Scientist: The target is a DUF35 domain-containing protein from Erysipelotrichaceae, with this sequence: MKRYTKNNHPVQKCHATVIGTSEQSYTPVPGYEPSRPLYEIQFETPDGPISFEVSRFAFPLLESGMKGELVWQGPDIISFEPWIQ

The starting binder is a nanobody: EVQLVESGGGLVQPGGSLRLSCAASGFIFKLYNMYWVRQAPGKGLEWVSEISHPGDKKKYPQSVRGRFTISRDNAKNTLYLQMNSLRPEDTAVYYCAKGPLPFGNYHPVLGNLVRGQGTLVTVSS

Predicted structure:
């Protein structure tokens, strides 16, 4: 049985465009407070769209149409640096 | 390309004041928390101040708290450091620095900041 580590996913980089943002909450138990929001950003890349969960601190900084260098590893975004257009 | 150009350093007597400026270009300045760091002769980098991207939260280590004030003008893409009651131990090259956007469990460290060329502050009689 093989053990999985984060090193099984290469670091990938590309030029990408923010094409969607979403904030989702749900209430898993009726009558209780909703879960904390799930913040997600969708990027258009040369290989098609890809989405990542992002922190509540990064989410409000990103808007559709921003272009920049996207860096990620497996399911995890590492960075996105928007360019001045 | 990211450019950070510090200015305002110089020779000043103990107890004096200086105001440092940092002109930023090549990135969307208002999106980023900004930092001042310094390097004293023969020593490593030391964090001096942090300011949040809108400018409403400011942080300082105990060594400078009450004497230094960080500020920013997002309309002019400029970061400032007001340094009062300067001491000889404040002698250093001061750098303006940009961190990455705060994805995931991001915690800024000195090694992942993009710095300018620095401006020398010398505090001596």
């Amino acid at each position: 049985m093989k053990r999985y580590t984060k090193n099984n996913h290469p670091v990938q980089k590309c030029h990408a465009t923010v094409i969607g943002t979403s904030e989702q909450s749900y209430t898993p138990v009726p009558g209780y407070e909703p879960s904390r929001p799930l913040y997600e950003i969708q990027f258009e890349t040369p290989d098609g769209p890809i989405s990542f969960e992002v922190s509540r601190f990064a989410f409000p900084l990103l808007e559709s149409g921003m272009k920049g260098e996207l860096v990620w590893q497996g399911p995890d975004i590492i960075s996105f640096e928007p360019w001045i257009q | 390309e990211v450019q950070l150009v510090e200015s305002g350093g110089g020779l000043v007597q103990p107890g004096g004041s200086l105001r440092l400026s940092c002109a930023a270009s090549g990135f969307i300045f208002k999106l980023y928390n900004m930092y001042w760091v310094r390097q004293a002769p023969g020593k490593g980098l030391e964090w001096v101040s942090e300011i949040s991207h809108p400018g409403d939260k400011k942080k300082y280590p105990q060594s400078v708290r009450g004497r230094f004030t960080i500020s920013r003008d997002n309309a002019k893409n400029t970061l400032y450091l007001q340094m009062n009651s300067l001491r000889p131990e404040d002698t250093a090259v001061y750098y303006c620095a940009k961190g990455p956007l705060p994805f995931g469990n991001y915690h800024p460290v000195l090694g992942n900041l993009v710095r300018g060329q620095g401006t020398l502050v010398t505090v001596s009689s």

What does the site look like?

Colleague: Numbering runs sequentially along each chain, without an antibody scheme. In the binder's CDR3, F103 rests against a largely hydrophobic patch formed by target V54, A58, L62, I77, S79 and F80. Binder L101 and P102 make contacts nearby, and H53 in CDR2 lies against target L61. Target E81 takes a hydrogen bond from binder Y32 and forms a salt bridge with binder K98. All structures and binding effects here are computed and would need experimental confirmation.

Scientist: Are P to D at position 102, G to N at 104 and N to G at 105 predicted to make the nanobody a weaker binder?

Colleague: No, predicted binding is about the same, so the start remains the working design. D102 keeps proline's backbone hydrogen bond to target S55 and contact with target F57, but loses target A58 and L61. N104 gains a hydrogen bond to the target I77 backbone, F103 gains hydrogen bonding to target S55, and G105 grazes the surface. Gains and losses may cancel.

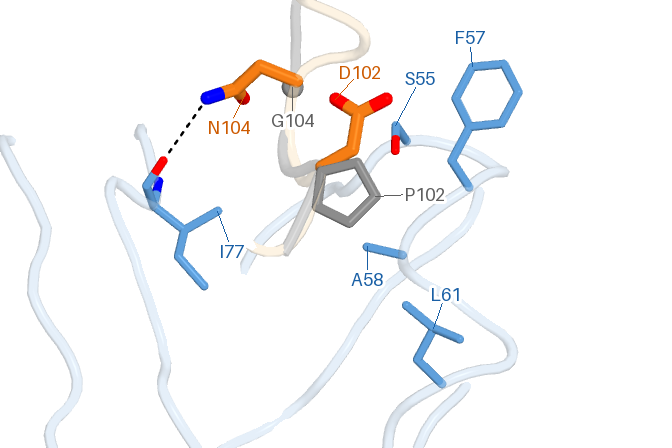
P to D at 102 and G to N at 104, with old side chains gray, new ones orange, and target S55, F57, A58, L61 and I77 blue. These views use one predicted model apiece and draw its polar contacts as dashes; the text counts only contacts that most of the models share.

Scientist: Do L to Y at position 31 and Y to V at 32 hurt or help?

Colleague: They hurt predicted binding and are dropped. In CDR1, L31 only brushes the target, while Y32 bonds to target E81. The variant cannot be placed reliably, but valine has no hydroxyl for that bond, which may contribute.

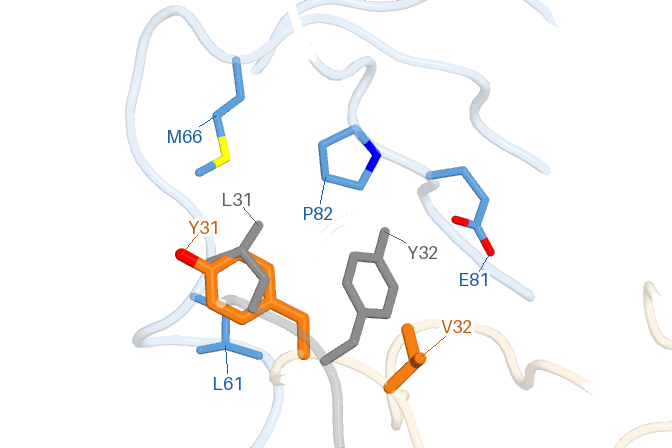
L to Y at 31 and Y to V at 32, with target L61, M66, E81 and P82.

Scientist: What's the verdict on P to D at position 54, L to I at 101 and G to H at 104?

Colleague: Favourable: predicted binding improves, and this becomes the working design. Residue 101 shifts its contact from target P82 to target A58. H104, with a polar side chain that glycine lacks, hydrogen bonds to the target I77 backbone. D54 in CDR2 makes no lasting contact. Elsewhere, L31 meets target P82, F103 forms a backbone-to-backbone hydrogen bond with target S55, and P102 leaves target L61. No single substitution can take the credit.

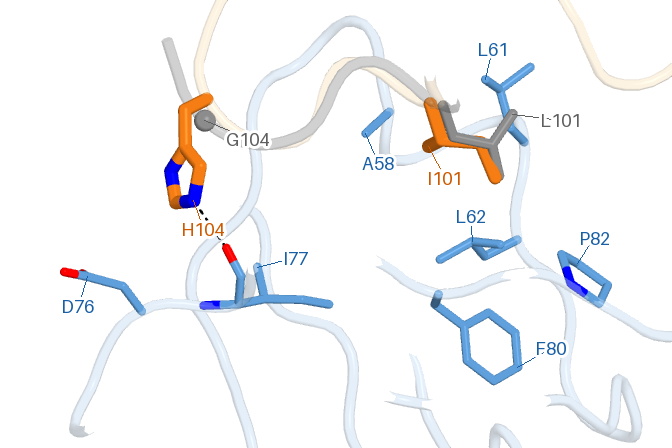
L to I at 101 and G to H at 104, with target residues including A58, I77 and P82.

Scientist: For tighter predicted binding, is it worth synthesizing F to Q at position 27, H to F at 53 and F to L at 103?

Colleague: No, it is predicted to bind far worse. In the working design, F27 skims target I84, H53 meets target L61, and F103 covers the hydrophobic patch. Leucine may cover it less well than an aromatic ring, but there are three changes and no dependable structure to separate them.

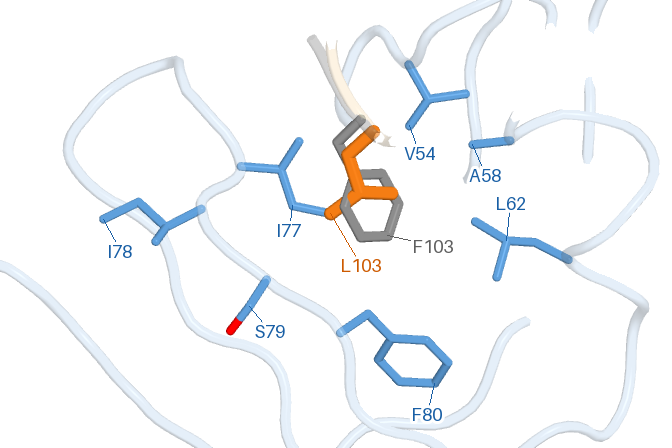
F to L at 103, with target residues including V54, L62, I77 and F80.

Scientist: Is the nanobody expected to bind better with Y to R at position 106?

Colleague: No, about the same in the predictions, so Y106 stays. Neither side chain holds a contact from this CDR3 position. Binder I28 loses its packing against target P82, at no evident net cost.

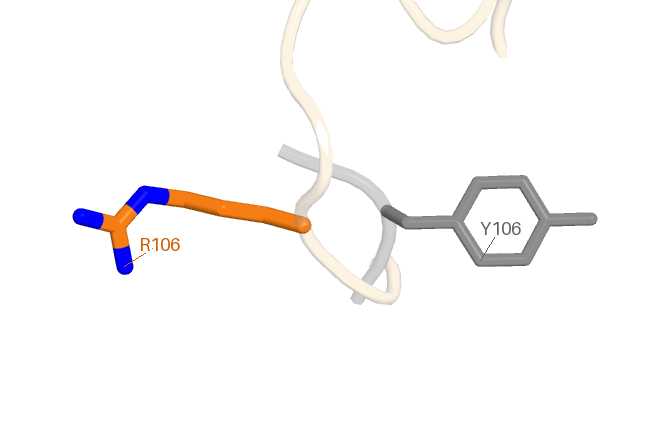
Y to R at 106, with the old binder laid onto the new pose and no target residue close enough to draw.

Scientist: What is the impact of Y to T at position 32?

Colleague: Predicted binding strength drops sharply, so tyrosine stays. No reliable bound arrangement emerges, but this single substitution isolates Y32. Threonine also has a hydroxyl, yet is probably too short to present it to target E81 as tyrosine does.

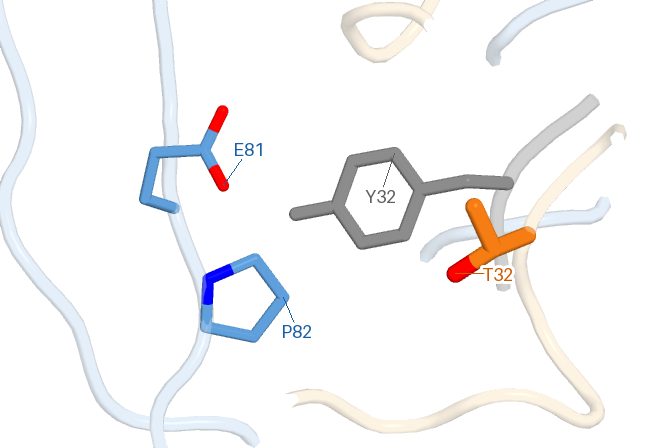
Y to T at 32, with target E81 and P82.

Scientist: Do G to Y at position 26, F to N at 103 and Y to I at 106 weaken modelled binding?

Colleague: Yes, it is predicted to be much weaker, and none is kept. G26 only grazes target I84 and Y106 has no stable contact. That makes the small, polar asparagine at 103 the natural suspect, since it suits the hydrophobic patch poorly, though the variant's contacts are uncertain.

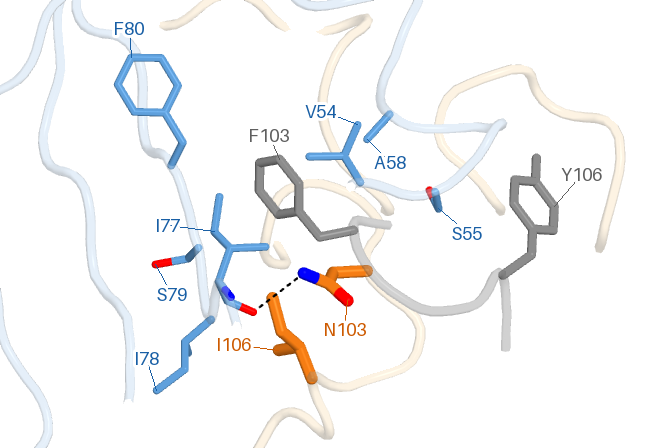
F to N at 103 and Y to I at 106, with target residues including V54, A58, I77 and F80.

Scientist: Say whether Y to K at position 32, P to W at 102 and Y to M at 106 hurt or help.

Colleague: They hurt badly in the predictions and are discarded. Lysine might seem a good partner for target E81, but it does not rescue this combination. Tryptophan also puts bulk where the compact P102 meets target S55 and F57. With no trustworthy placement, either could be responsible.

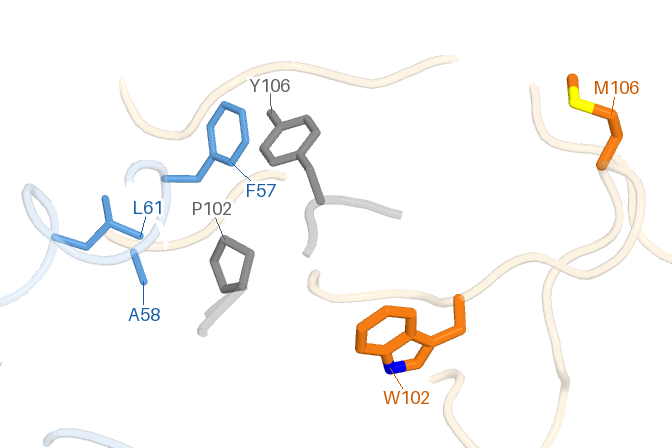
P to W at 102 and Y to M at 106, laid onto the earlier design's pose, with target F57, A58 and L61.

Scientist: What's the verdict on G to Y at position 26, I to L at 28 and I to W at 101?

Colleague: Unfavourable, with far weaker binding expected. The working design keeps I28 against target P82 and I101 against target A58. Tryptophan may be too large beside that alanine, but the new contacts are unresolved and the CDR1 substitutions may also matter.

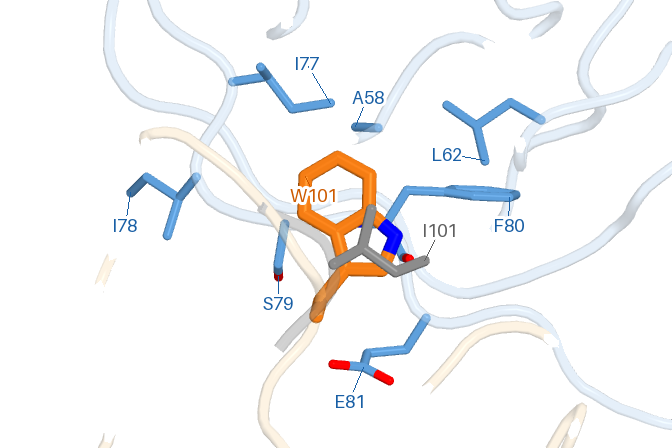
I to W at 101, with target residues including A58, L62 and F80.

Scientist: Is a variant with G to D at position 26, Y to L at 32 and Y to L at 106 worth making?

Colleague: No, it is expected to bind far worse. Its position on the target is unclear, but a leucine side chain cannot hydrogen bond to target E81. That fits the other replacements of Y32, although this trial does not isolate it.

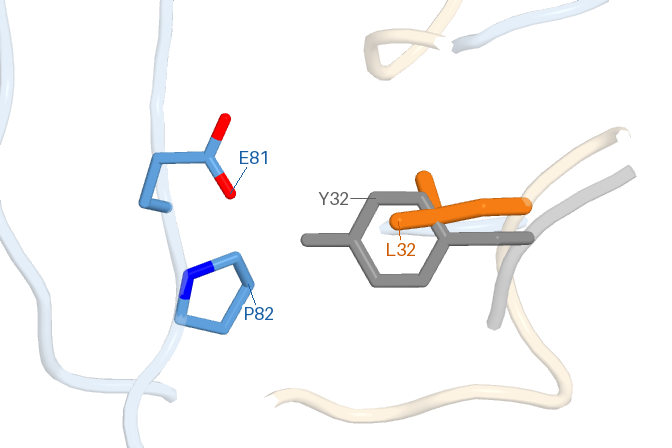
Y to L at 32, with target E81 and P82.

Scientist: Is predicted binding better with I to D at position 101 and H to F at 104?

Colleague: No, it is computed to be far worse, and both are dropped. Aspartate brings a charge to the nonpolar contact with target A58, while phenylalanine cannot reproduce histidine's hydrogen bond to target I77. Both explanations are inferences, since no convincing complex emerges.

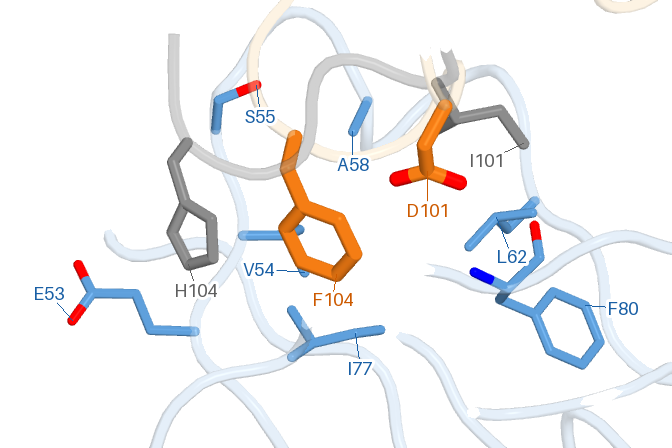
I to D at 101 and H to F at 104, laid onto the earlier design's pose, with target residues including S55, A58 and I77.

Scientist: Identify the impact of G to N at position 26, I to R at 101 and Y to F at 106.

Colleague: Modelled binding strength decreases greatly, so the working design stands. Of the three original residues, only I101 sits firmly against the target, at A58. A long, charged arginine may fit poorly there, though the variant's geometry is undetermined.

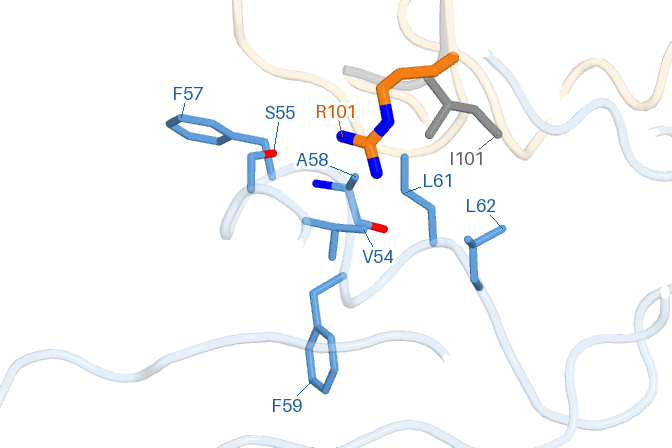
I to R at 101, laid onto the earlier design's pose, with target residues including F57, A58, L61 and L62.

Scientist: Is I to R at position 101 alone expected to make a weaker binder?

Colleague: Yes, far weaker by prediction, so I101 stays. Again there is no reliable placement. Arginine is enough to cause a large loss without the previous trial's other substitutions, which suggests that the surface around target A58 prefers a moderately sized hydrophobic partner.

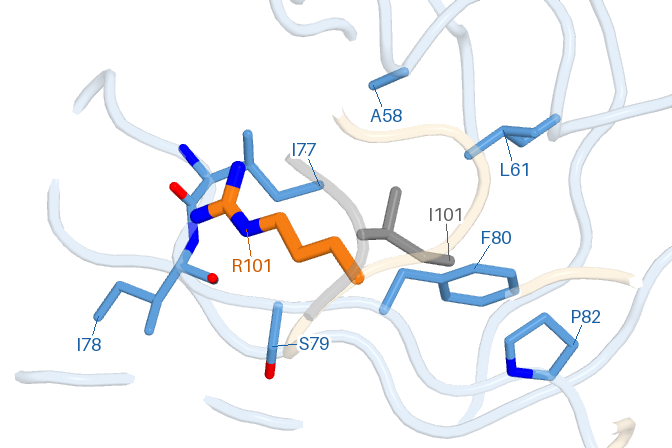
I to R at 101, laid onto the earlier design's pose, with target residues including A58, F80 and P82.

Scientist: Do K to T at position 57 and N to G at 105 help or hurt?

Colleague: They help predicted binding, and both enter the working design. Binder position 57, in CDR2, has no persistent contact either way. G105 lightly touches target S55 and F57, which asparagine did not, and L31 loses its packing against target P82. Glycine might ease the loop's conformation, but the contacts do not clearly explain the gain.

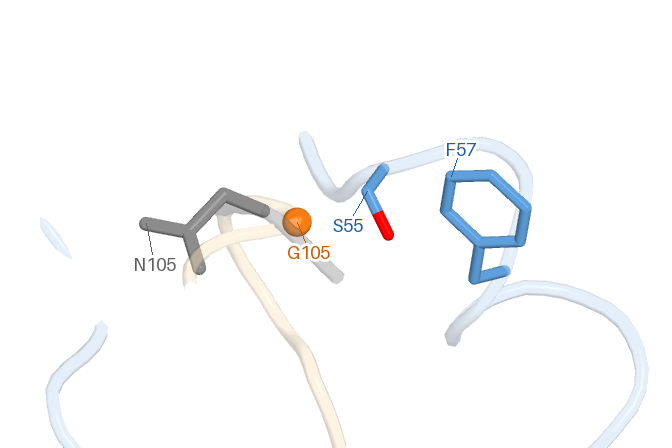
N to G at 105, with target S55 and F57.

Scientist: What's the verdict on N to D at position 33?

Colleague: Neutral. Predicted binding is essentially unchanged, and N33 stays. Although this position adjoins Y32, neither the amide nor the acid engages the target steadily.

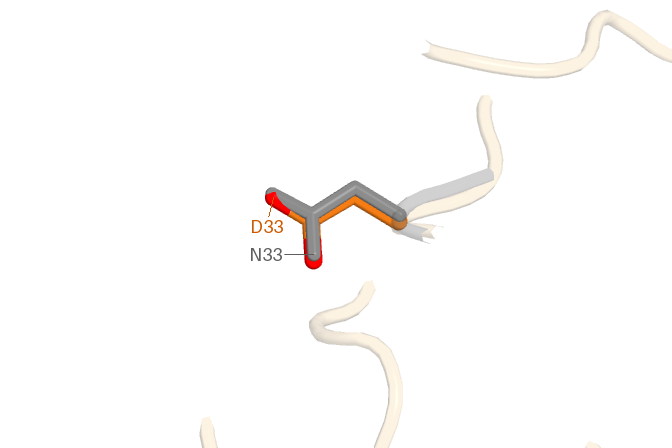
N to D at 33, with no target residue close enough to draw.

Scientist: Is G to E at position 111 worth synthesizing if my goal is tighter predicted binding?

Colleague: Yes, likely worth it: predicted binding improves, and E111 joins the working design. Neither residue makes a lasting target contact from this part of CDR3, so the contacts leave the gain unexplained.

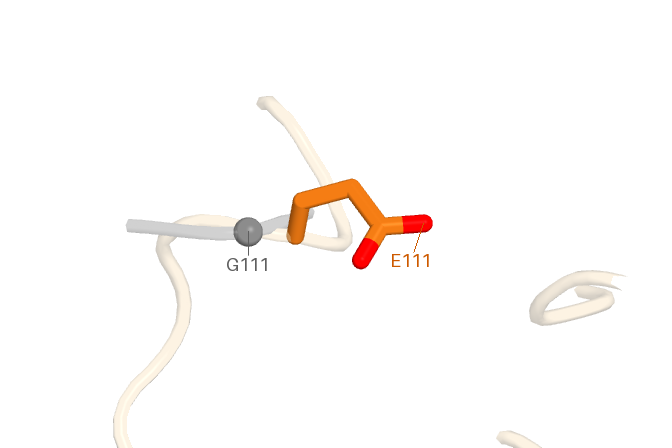
G to E at 111, with no target residue within drawing range.

Scientist: Is it expected to bind better with F to G at position 27, F to N at 103 and H to Q at 104?

Colleague: No, far worse in the predictions, and none is carried forward. The variant has no dependable bound structure. Glutamine could in principle still hydrogen bond to target I77, but asparagine cannot match F103's broad nonpolar surface. Losing that ring is a plausible cause, though not an isolated one.

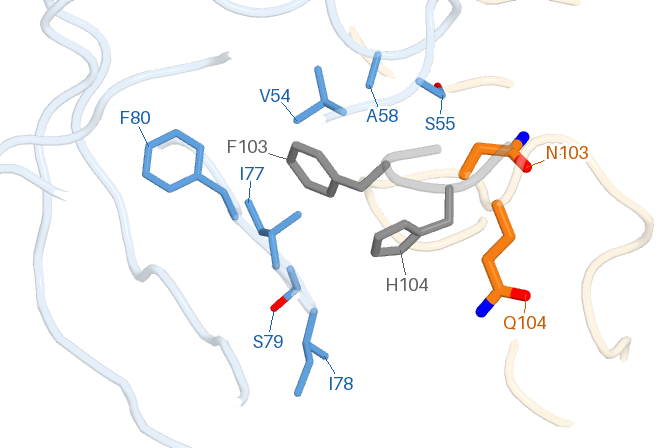
F to N at 103 and H to Q at 104, laid onto the earlier design's pose, with target residues including V54, S55, I77 and F80.

Scientist: What is the impact of I to S at position 101, P to Y at 102 and Y to T at 106?

Colleague: Expected binding strength falls steeply, so these are set aside. In the current working design, I101 lies against target A58 and P82, P102 against target F57 and A58, and Y106 against target F57. The new contacts are unknown, but serine and threonine offer less packing surface, and replacing proline may loosen the loop.

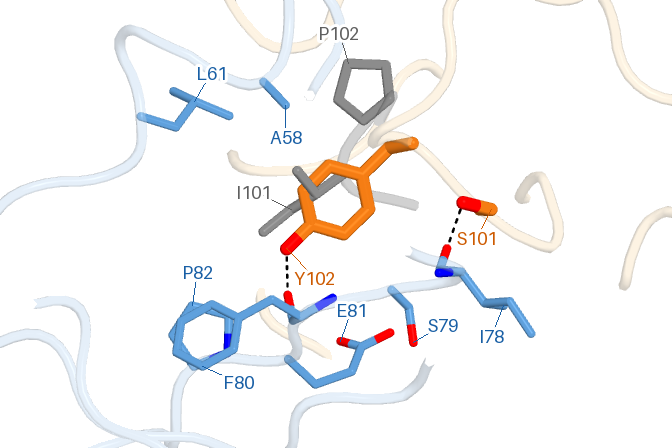
P to Y at 102 and I to S at 101, with target residues including A58, L61 and P82.

Scientist: Do V to T at position 109, L to I at 110 and N to D at 112 weaken modelled binding?

Colleague: No, they are predicted to strengthen it, and all three are kept. None of these CDR3 positions contacts the target steadily, before or after. Packing is actually lost between I101 and target P82, P102 and target A58, and Y106 and target F57, so the contacts do not account for the improvement.

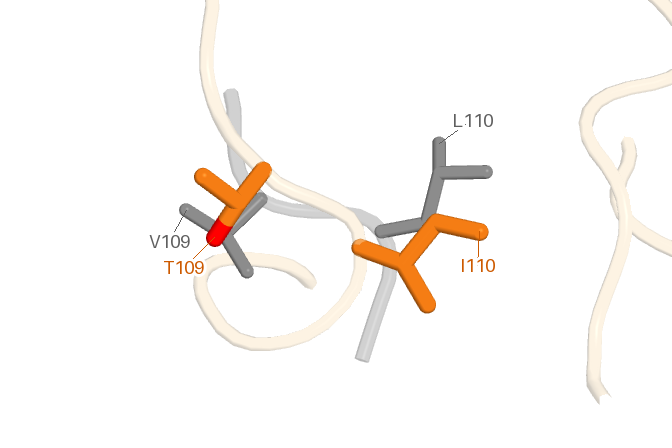
V to T at 109 and L to I at 110, with no target residue close enough to draw.

Scientist: Which design comes out best overall?

Colleague: That one, with far better predicted binding than the start. It carries D54, T57, I101, H104, G105, T109, I110, E111 and D112, and its sequence is: EVQLVESGGGLVQPGGSLRLSCAASGFIFKLYNMYWVRQAPGKGLEWVSEISHDGDTKKYPQSVRGRFTISRDNAKNTLYLQMNSLRPEDTAVYYCAKGPIPFHGYHPTIEDLVRGQGTLVTVSS

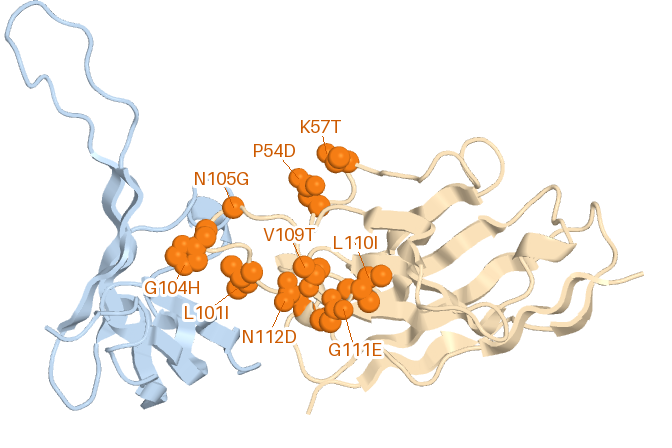
The whole final complex, with the target pale blue, the binder pale orange and side chains that differ from the start as orange spheres.

Scientist: So what does this target want from a binder?

Colleague: The predictions favour a hydrophobic centre with polar contacts around it. Binder F103 supplies an aromatic ring for target V54, A58, L62, I77, S79 and F80, while its backbone bonds to target S55. Position 101 suits a medium aliphatic side chain, such as isoleucine, against target A58. Y32 reaches target E81 with its hydroxyl, and H104 offers a hydrogen bond to the target I77 backbone.

The modelled interface also uses K98's positive charge at target E81, H53 against target L61, I28 against target P82 and I84, and P102 at target S55 and F57, though none is tested alone. Aspartate at 102 is tolerated in one combination.

The clearest things to avoid are threonine at 32 and arginine at 101, each enough to weaken predicted binding greatly. Every other replacement of Y32 or F103 also fares worse, as do tryptophan, aspartate or serine at 101 and large aromatics at 102, but always alongside other substitutions. The predictions favour preserving the central contacts while exploring positions with little direct contact, such as 109 to 112, where gains appear without an evident structural explanation.